Scientist: The target is Immunity protein 30, with this sequence: MRLIFSIMTEENEKTKETAVITAMAKFLSEIWFVDDFRDHPEYLSEIFETILLTEMGNDQDLRIRMINSIRTSKMLAETLGSFSDMEINNACRKIMNA

The starting design is a 90-residue minibinder: SNHVITPEEFKKVLIKLFEALMEIAKFIVKNSDNEELKREVKELEKASKKKIEALKNAKDPLMETFFVLQVLKLIYKAPKLLRRIAKSMQ

Predicted starting complex, target first:
């Protein structure tokens, strides 16, 4: 059973979808430890605050899209953050070495 | 019922996030006089549409991995472009 299953879900699919799971492990390794994806929601928030102070910030559809983008980014970061750095690192190494 | 994120749900979330960032960028540059930024946004959208369509149609696991990685790179490229757009409005 692949360890990434325990990180993301307990559902295990030893199937043709292994490539997607492998891509997620590479995403976790590069984004989480190199780029620190945990900061991505705040990065978006800083950018969006600048835009919100202009006349563009009065557009309701734009405001809704900005809010939803931050929420989606937070969901990704929180999903991964429910695991320790050690658990994520171990899962990434196991998948990369398979 | 357990909330379980599947590989397919993960792909959809990545695509949704990137598309939302692109819609924000397009809306902002529509009102800009900066033709270089308009061109960069249009070029990024064009290139990303090809990659996202390829990901949606990929049936080979290797091709799925390749295009997932391409979309992940776009998620970092779009915020960098948005920051440049925001600075141009100052």
């Amino acid at each position: 059973m692949r360890l990434i299953f325990s990180i993301m879900t307990e559902e295990n699919e030893k199937t043709k979808e292994t490539a997607v799971i492998t891509a997620m492990a590479k995403f976790l390794s590069e984004i989480w430890f190199v780029d620190d994806f945990r900061d991505h929601p705040e990065y978006l928030s800083e950018i969006f605050e600048t835009i919100l102070l202009t006349e563009m910030g009065n557009d309701q559809d734009l405001r809704i899209r900005m809010i939803n983008s931050i929420r989606t980014s937070k969901m990704l970061a929180e999903t991964l953050g429910s695991f320790s750095d050690m658990e994520i690192n171990n899962a990434c190494r196991k998948i990369m070495n398979a | 019922s357990n909330h379980v994120i599947t590989p397919e749900e993960f792909k959809k979330v990545l695509i949704k996030l990137f598309e939302a960032l692109m819609e924000i960028a397009k809306f902002i540059v529509k009102n800009s006089d900066n033709e270089e930024l308009k061109r960069e946004v249009k070029e990024l959208e064009k290139a990303s549409k090809k990659k996202i369509e390829a990901l949606k149609n990929a049936k080979d696991p290797l091709m799925e991995t390749f295009f997932v990685l391409q979309v992940l790179k776009l998620i970092y490229k779009a915020p960098k472009l948005l920051r440049r757009i925001a600075k141009s409005m100052q």

What is the site like?

Colleague: It is mostly helical, with hydrophobic side chains interspersed with polar and charged ones. All structures and outcomes here are computed rather than measured, with each replacement's effect inferred from a model's assessment of the interface. The starting design, our baseline, has no reliable predicted pose.

Scientist: How do Leu17→Met in binder helix 1 and Val68→Leu in helix 3 affect affinity?

Colleague: Predicted affinity decreases. Both side chains lengthen and stay hydrophobic, but neither design is placed reliably enough for contacts to explain the loss.

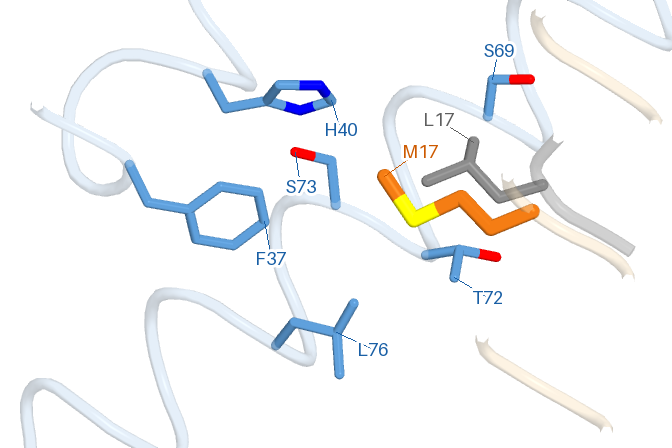
Leu17→Met, with the old side chain gray, the new one orange and target residues blue, including Ser69, Thr72 and Leu76. Each close-up shows one of several predicted models, with close polar atoms joined by dashes; some don't hold up in repeat predictions, and the text doesn't count them.

Scientist: Does Phe10→Thr, in helix 1, weaken or strengthen the binder's grip?

Colleague: It weakens the predicted grip. A large aromatic ring gives way to a small polar group, possibly costing hydrophobic packing, though the pose remains uncertain.

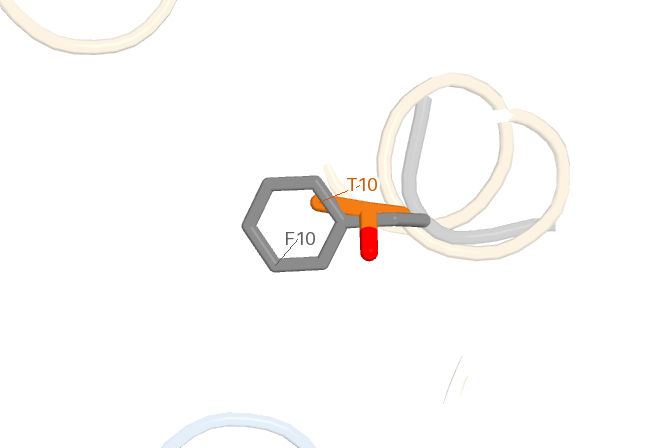
Phe10→Thr, with the old binder laid onto the new pose and no target residue close enough to draw.

Scientist: Is the variant with Phe10→Tyr and, in helix 3, Glu64→Asp a better binder than the baseline?

Colleague: No, it is predicted to be poorer. One replacement adds a hydroxyl and the other shortens an acidic side chain; their effects cannot be separated.

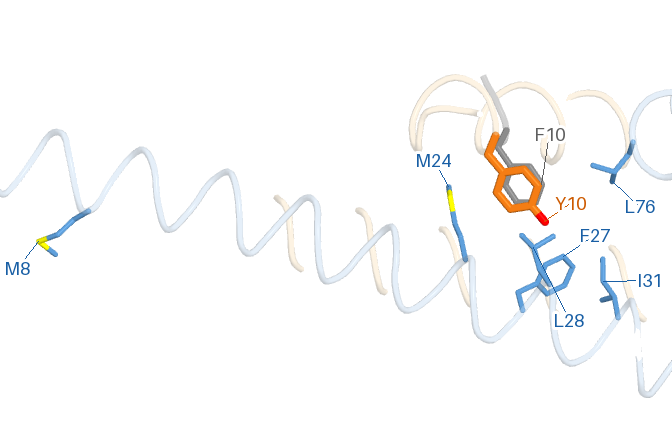
Phe10→Tyr, with target residues including Met24, Phe27 and Leu76.

Scientist: Would you expect Glu23→Lys in helix 1 and Arg83→Ile in helix 3 to help the binder engage?

Colleague: No, they are expected to hinder engagement. The first reverses a charge and the second removes one, but no dependable contacts show which matters.

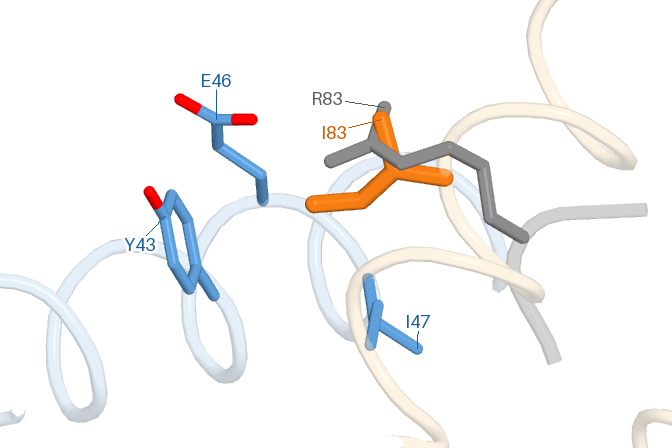
Arg83→Ile, with target Tyr43, Glu46 and Ile47.

Scientist: Does Ile24→Asn, in helix 1, enhance binding?

Colleague: No, it reduces predicted binding. Asparagine is polar and less suited to a helix, so packing or folding could suffer.

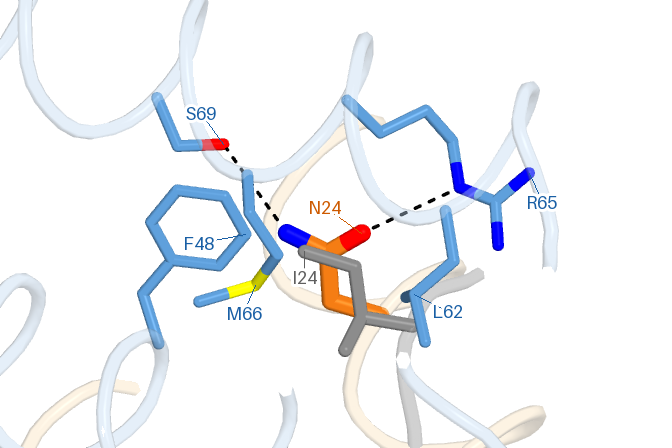
Ile24→Asn, with target residues including Phe48, Leu62 and Met66.

Scientist: Does binding get worse or better with Ile28→Trp in helix 1 and Tyr76→His in helix 3?

Colleague: Worse, according to the prediction. Position 28 gains considerable bulk, while 76 takes a smaller polar ring. Without a trustworthy pose, the cause stays open.

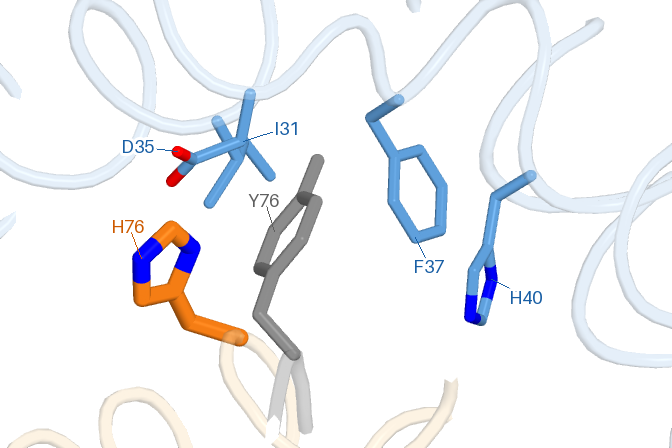
Tyr76→His, with target Ile31, Asp35, Phe37 and His40.

Scientist: What do Ile24→Arg and, in helix 3, Ala86→Tyr do to affinity?

Colleague: Computed affinity decreases. Like asparagine, arginine makes position 24 polar, which may be unfavorable, but the much larger side chain at 86 could also be responsible.

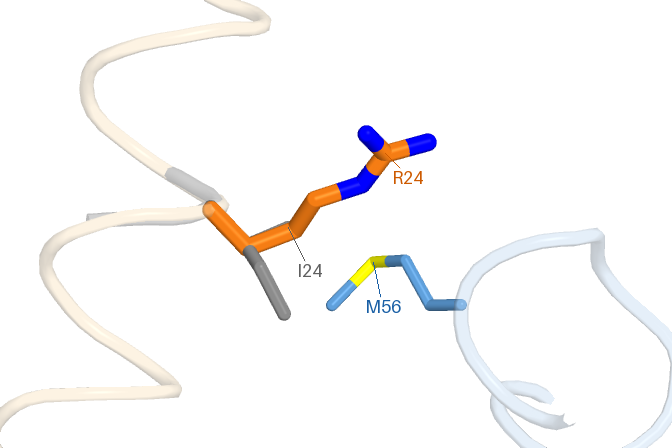
Ile24→Arg, with target Met56 and the old binder overlaid on the new pose.

Scientist: Do Pro7→Arg and Leu21→Phe, both in helix 1, loosen or tighten the grip?

Colleague: They loosen it in the model. A rigid residue near the helix's start becomes flexible and charged, and a branched one becomes aromatic. No reliable contacts explain the result.

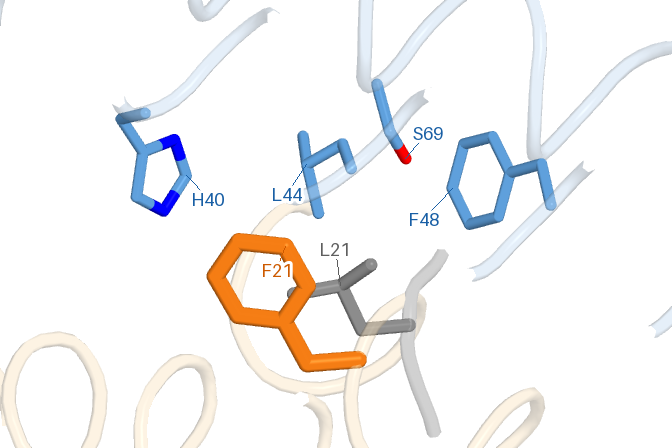
Leu21→Phe, with target His40, Leu44, Phe48 and Ser69.

Scientist: Does Met89→Arg, at the end of helix 3, make a better binder than the baseline?

Colleague: No, a poorer one by prediction. A flexible hydrophobic side chain becomes charged, though what it faces is unresolved.

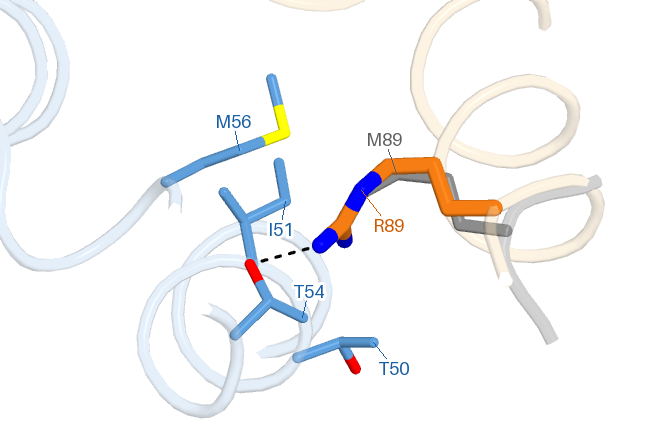
Met89→Arg, with target Thr50, Ile51, Thr54 and Met56, and the old binder overlaid on the new pose.

Scientist: Should Ile28→Lys with Arg83→Trp help engagement?

Colleague: No, the pair is predicted to hinder it. Helix 1 gains a positive charge, while helix 3 trades one for a bulky ring. Either could be responsible.

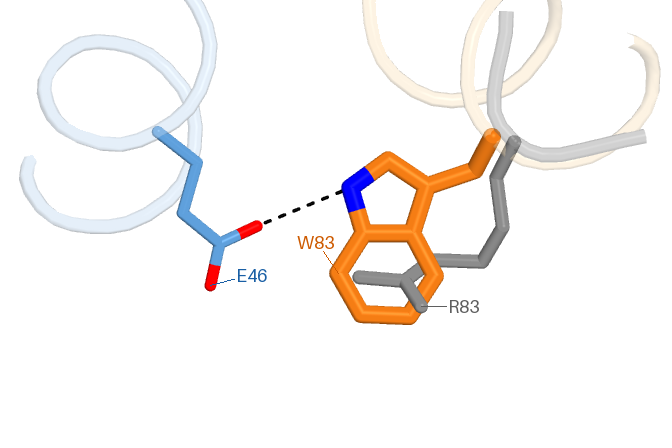
Arg83→Trp, with target Glu46 and the old binder overlaid on the new pose.

Scientist: Does Leu17→Phe enhance binding?

Colleague: No, modelled binding falls. The position stays hydrophobic, as it does with methionine, so shape may matter here.

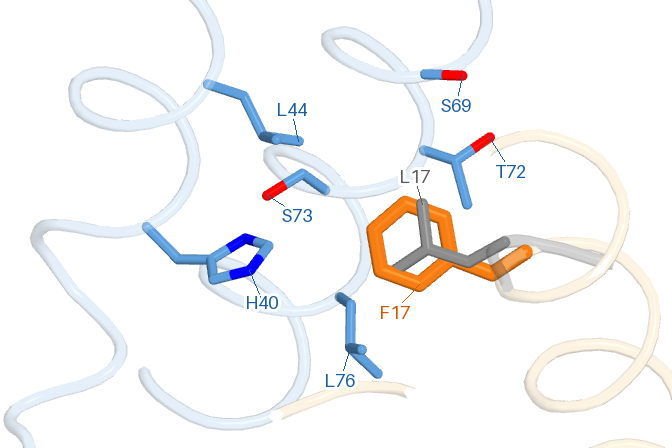
Leu17→Phe, with target residues including Ser69, Thr72 and Leu76.

Scientist: Is binding worse or better with Val13→Ala and Leu17→Val?

Colleague: Worse, the model suggests. Both trim hydrophobic side chains on helix 1, perhaps leaving less packing surface. The starting design remains the baseline.

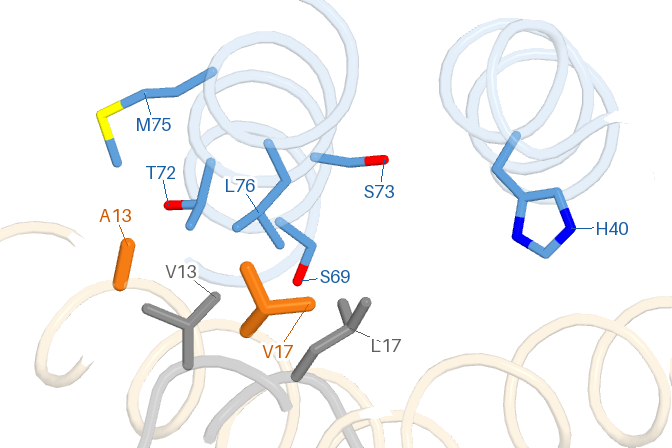
Val13→Ala and Leu17→Val, with target residues including Thr72, Met75 and Leu76.

Scientist: How does Tyr76→Val affect affinity?

Colleague: Predicted affinity increases greatly, and this variant becomes the baseline. The binder now has a well-defined pose, with its Val76 against target Ile31, Asp35 and Phe37. A compact hydrophobic side chain plausibly fits where a ring is too bulky.

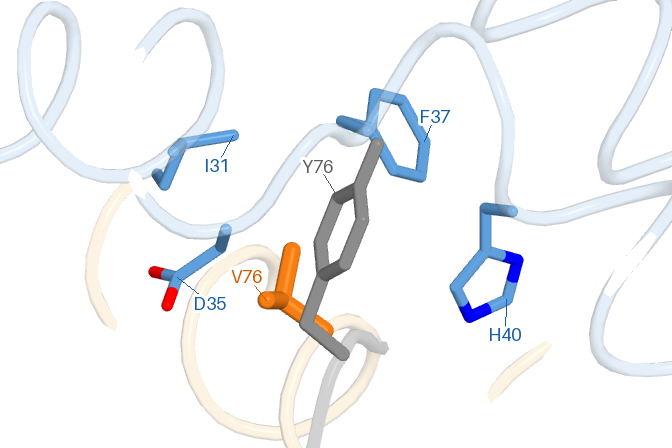
Tyr76→Val, with target Ile31, Asp35, Phe37 and His40, and the old binder overlaid on the new pose.

Scientist: Do Leu21→Ile and Val76→Tyr weaken or strengthen the grip?

Colleague: They sharply weaken the predicted grip, so the baseline stays. Beforehand, binder Leu21 rests on target Leu44 and binder Val76 fills its patch; afterward, the pose is uncertain again. Tyrosine is the likelier cause, given the preceding comparison, though isoleucine may contribute.

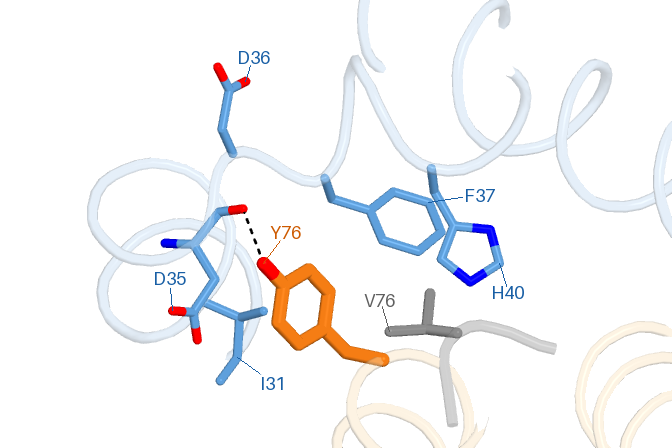
Val76→Tyr, with target residues including Ile31, Asp35 and Phe37.

Scientist: Is the variant with Ala20→Asn and Ile28→Leu, both in helix 1, a better binder than the baseline?

Colleague: Yes, it is predicted to be better, and both replacements carry forward. Binder Ala20 only grazes target Ser69, whereas the longer, polar Asn20 hydrogen-bonds to target Arg65. Leucine at 28 keeps isoleucine's hydrophobic partners, target Ile51 and Met56.

Elsewhere, binder Ile5 and Val13 gain contact with target Thr79 and Thr72 respectively, while binder Asn31 loses contact with target Met56. The hydrogen bond may explain the gain, but neither replacement is isolated.

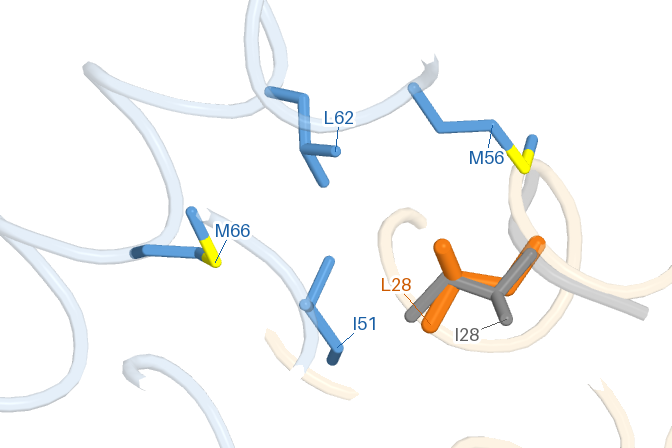
Ile28→Leu, with target Ile51, Met56, Leu62 and Met66.

Scientist: Would you expect Ile5→Leu, in the binder's opening loop, and Leu14→Ala, in helix 1, to help engagement?

Colleague: Yes, they are expected to help, and both join the baseline. Leu5 keeps isoleucine's packing against target Met75 and Thr79 and adds a backbone hydrogen bond to Thr79. Ala14, though smaller than leucine, still touches target Leu76. Together they may let this end settle more snugly.

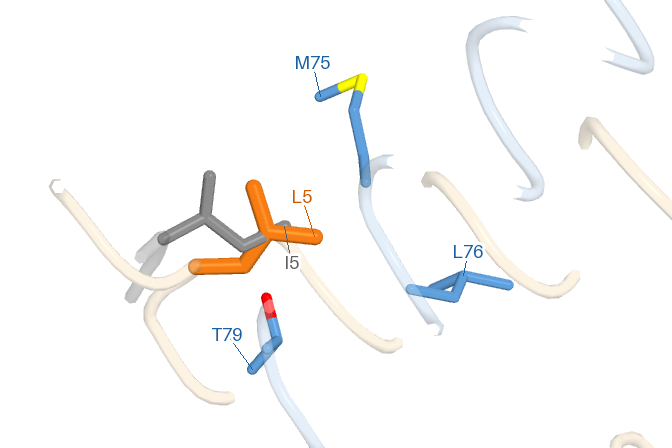
Ile5→Leu, with target Met75, Leu76 and Thr79.

Scientist: Which design ranks best overall?

Colleague: That last variant, which has a confidently predicted interface and ranks far above the start. It carries Ile5→Leu, Leu14→Ala, Ala20→Asn, Ile28→Leu and Tyr76→Val: SNHVLTPEEFKKVAIKLFENLMEIAKFLVKNSDNEELKREVKELEKASKKKIEALKNAKDPLMETFFVLQVLKLIVKAPKLLRRIAKSMQ

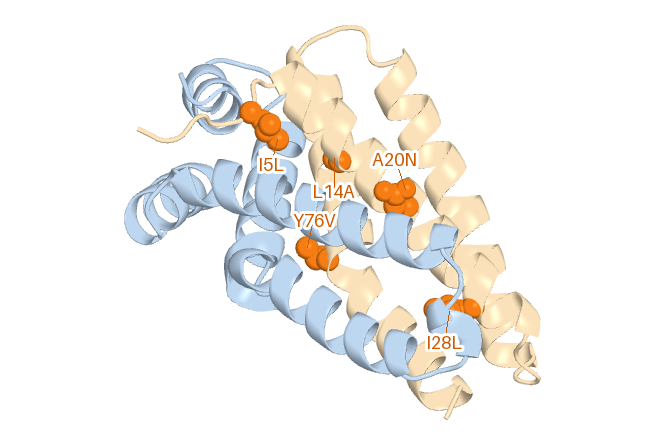
The final complex, with the target pale blue, the binder pale orange and side chains that differ from the start as orange spheres.

Scientist: What does this target want from a binder?

Colleague: The predictions favor two largely hydrophobic helical faces and, most clearly, a compact side chain such as valine at binder position 76.

On binder helix 1, Phe10, Val13, Ala14 and Leu17 gather around target Leu76. Binder Leu21 meets target Leu44, Ile24 meets target Phe48, Leu62 and Met66, and Phe27 and Leu28 cover target Met56. On binder helix 3, Phe66 and Leu69 lie against target Met24 and Phe27, while Arg83, Ala86 and Met89 reach target Ile47, Ile51 and Met56 respectively.

Polar contacts complete the modelled interface: binder Lys73 forms salt bridges with target Glu30 and Asp35, and binder Asn20 hydrogen-bonds to target Arg65. Backbone hydrogen bonds link binder Leu5 and Ile75 to target Thr79 and His40 respectively. Binder Asn20 with Leu28, and Leu5 with Ala14, are supported only as pairs.

The predictions argue most strongly against tyrosine at binder position 76. More tentatively, because those comparisons lack reliable poses, they also disfavor threonine at 10, phenylalanine at 17, polar side chains at 24 and arginine at 89.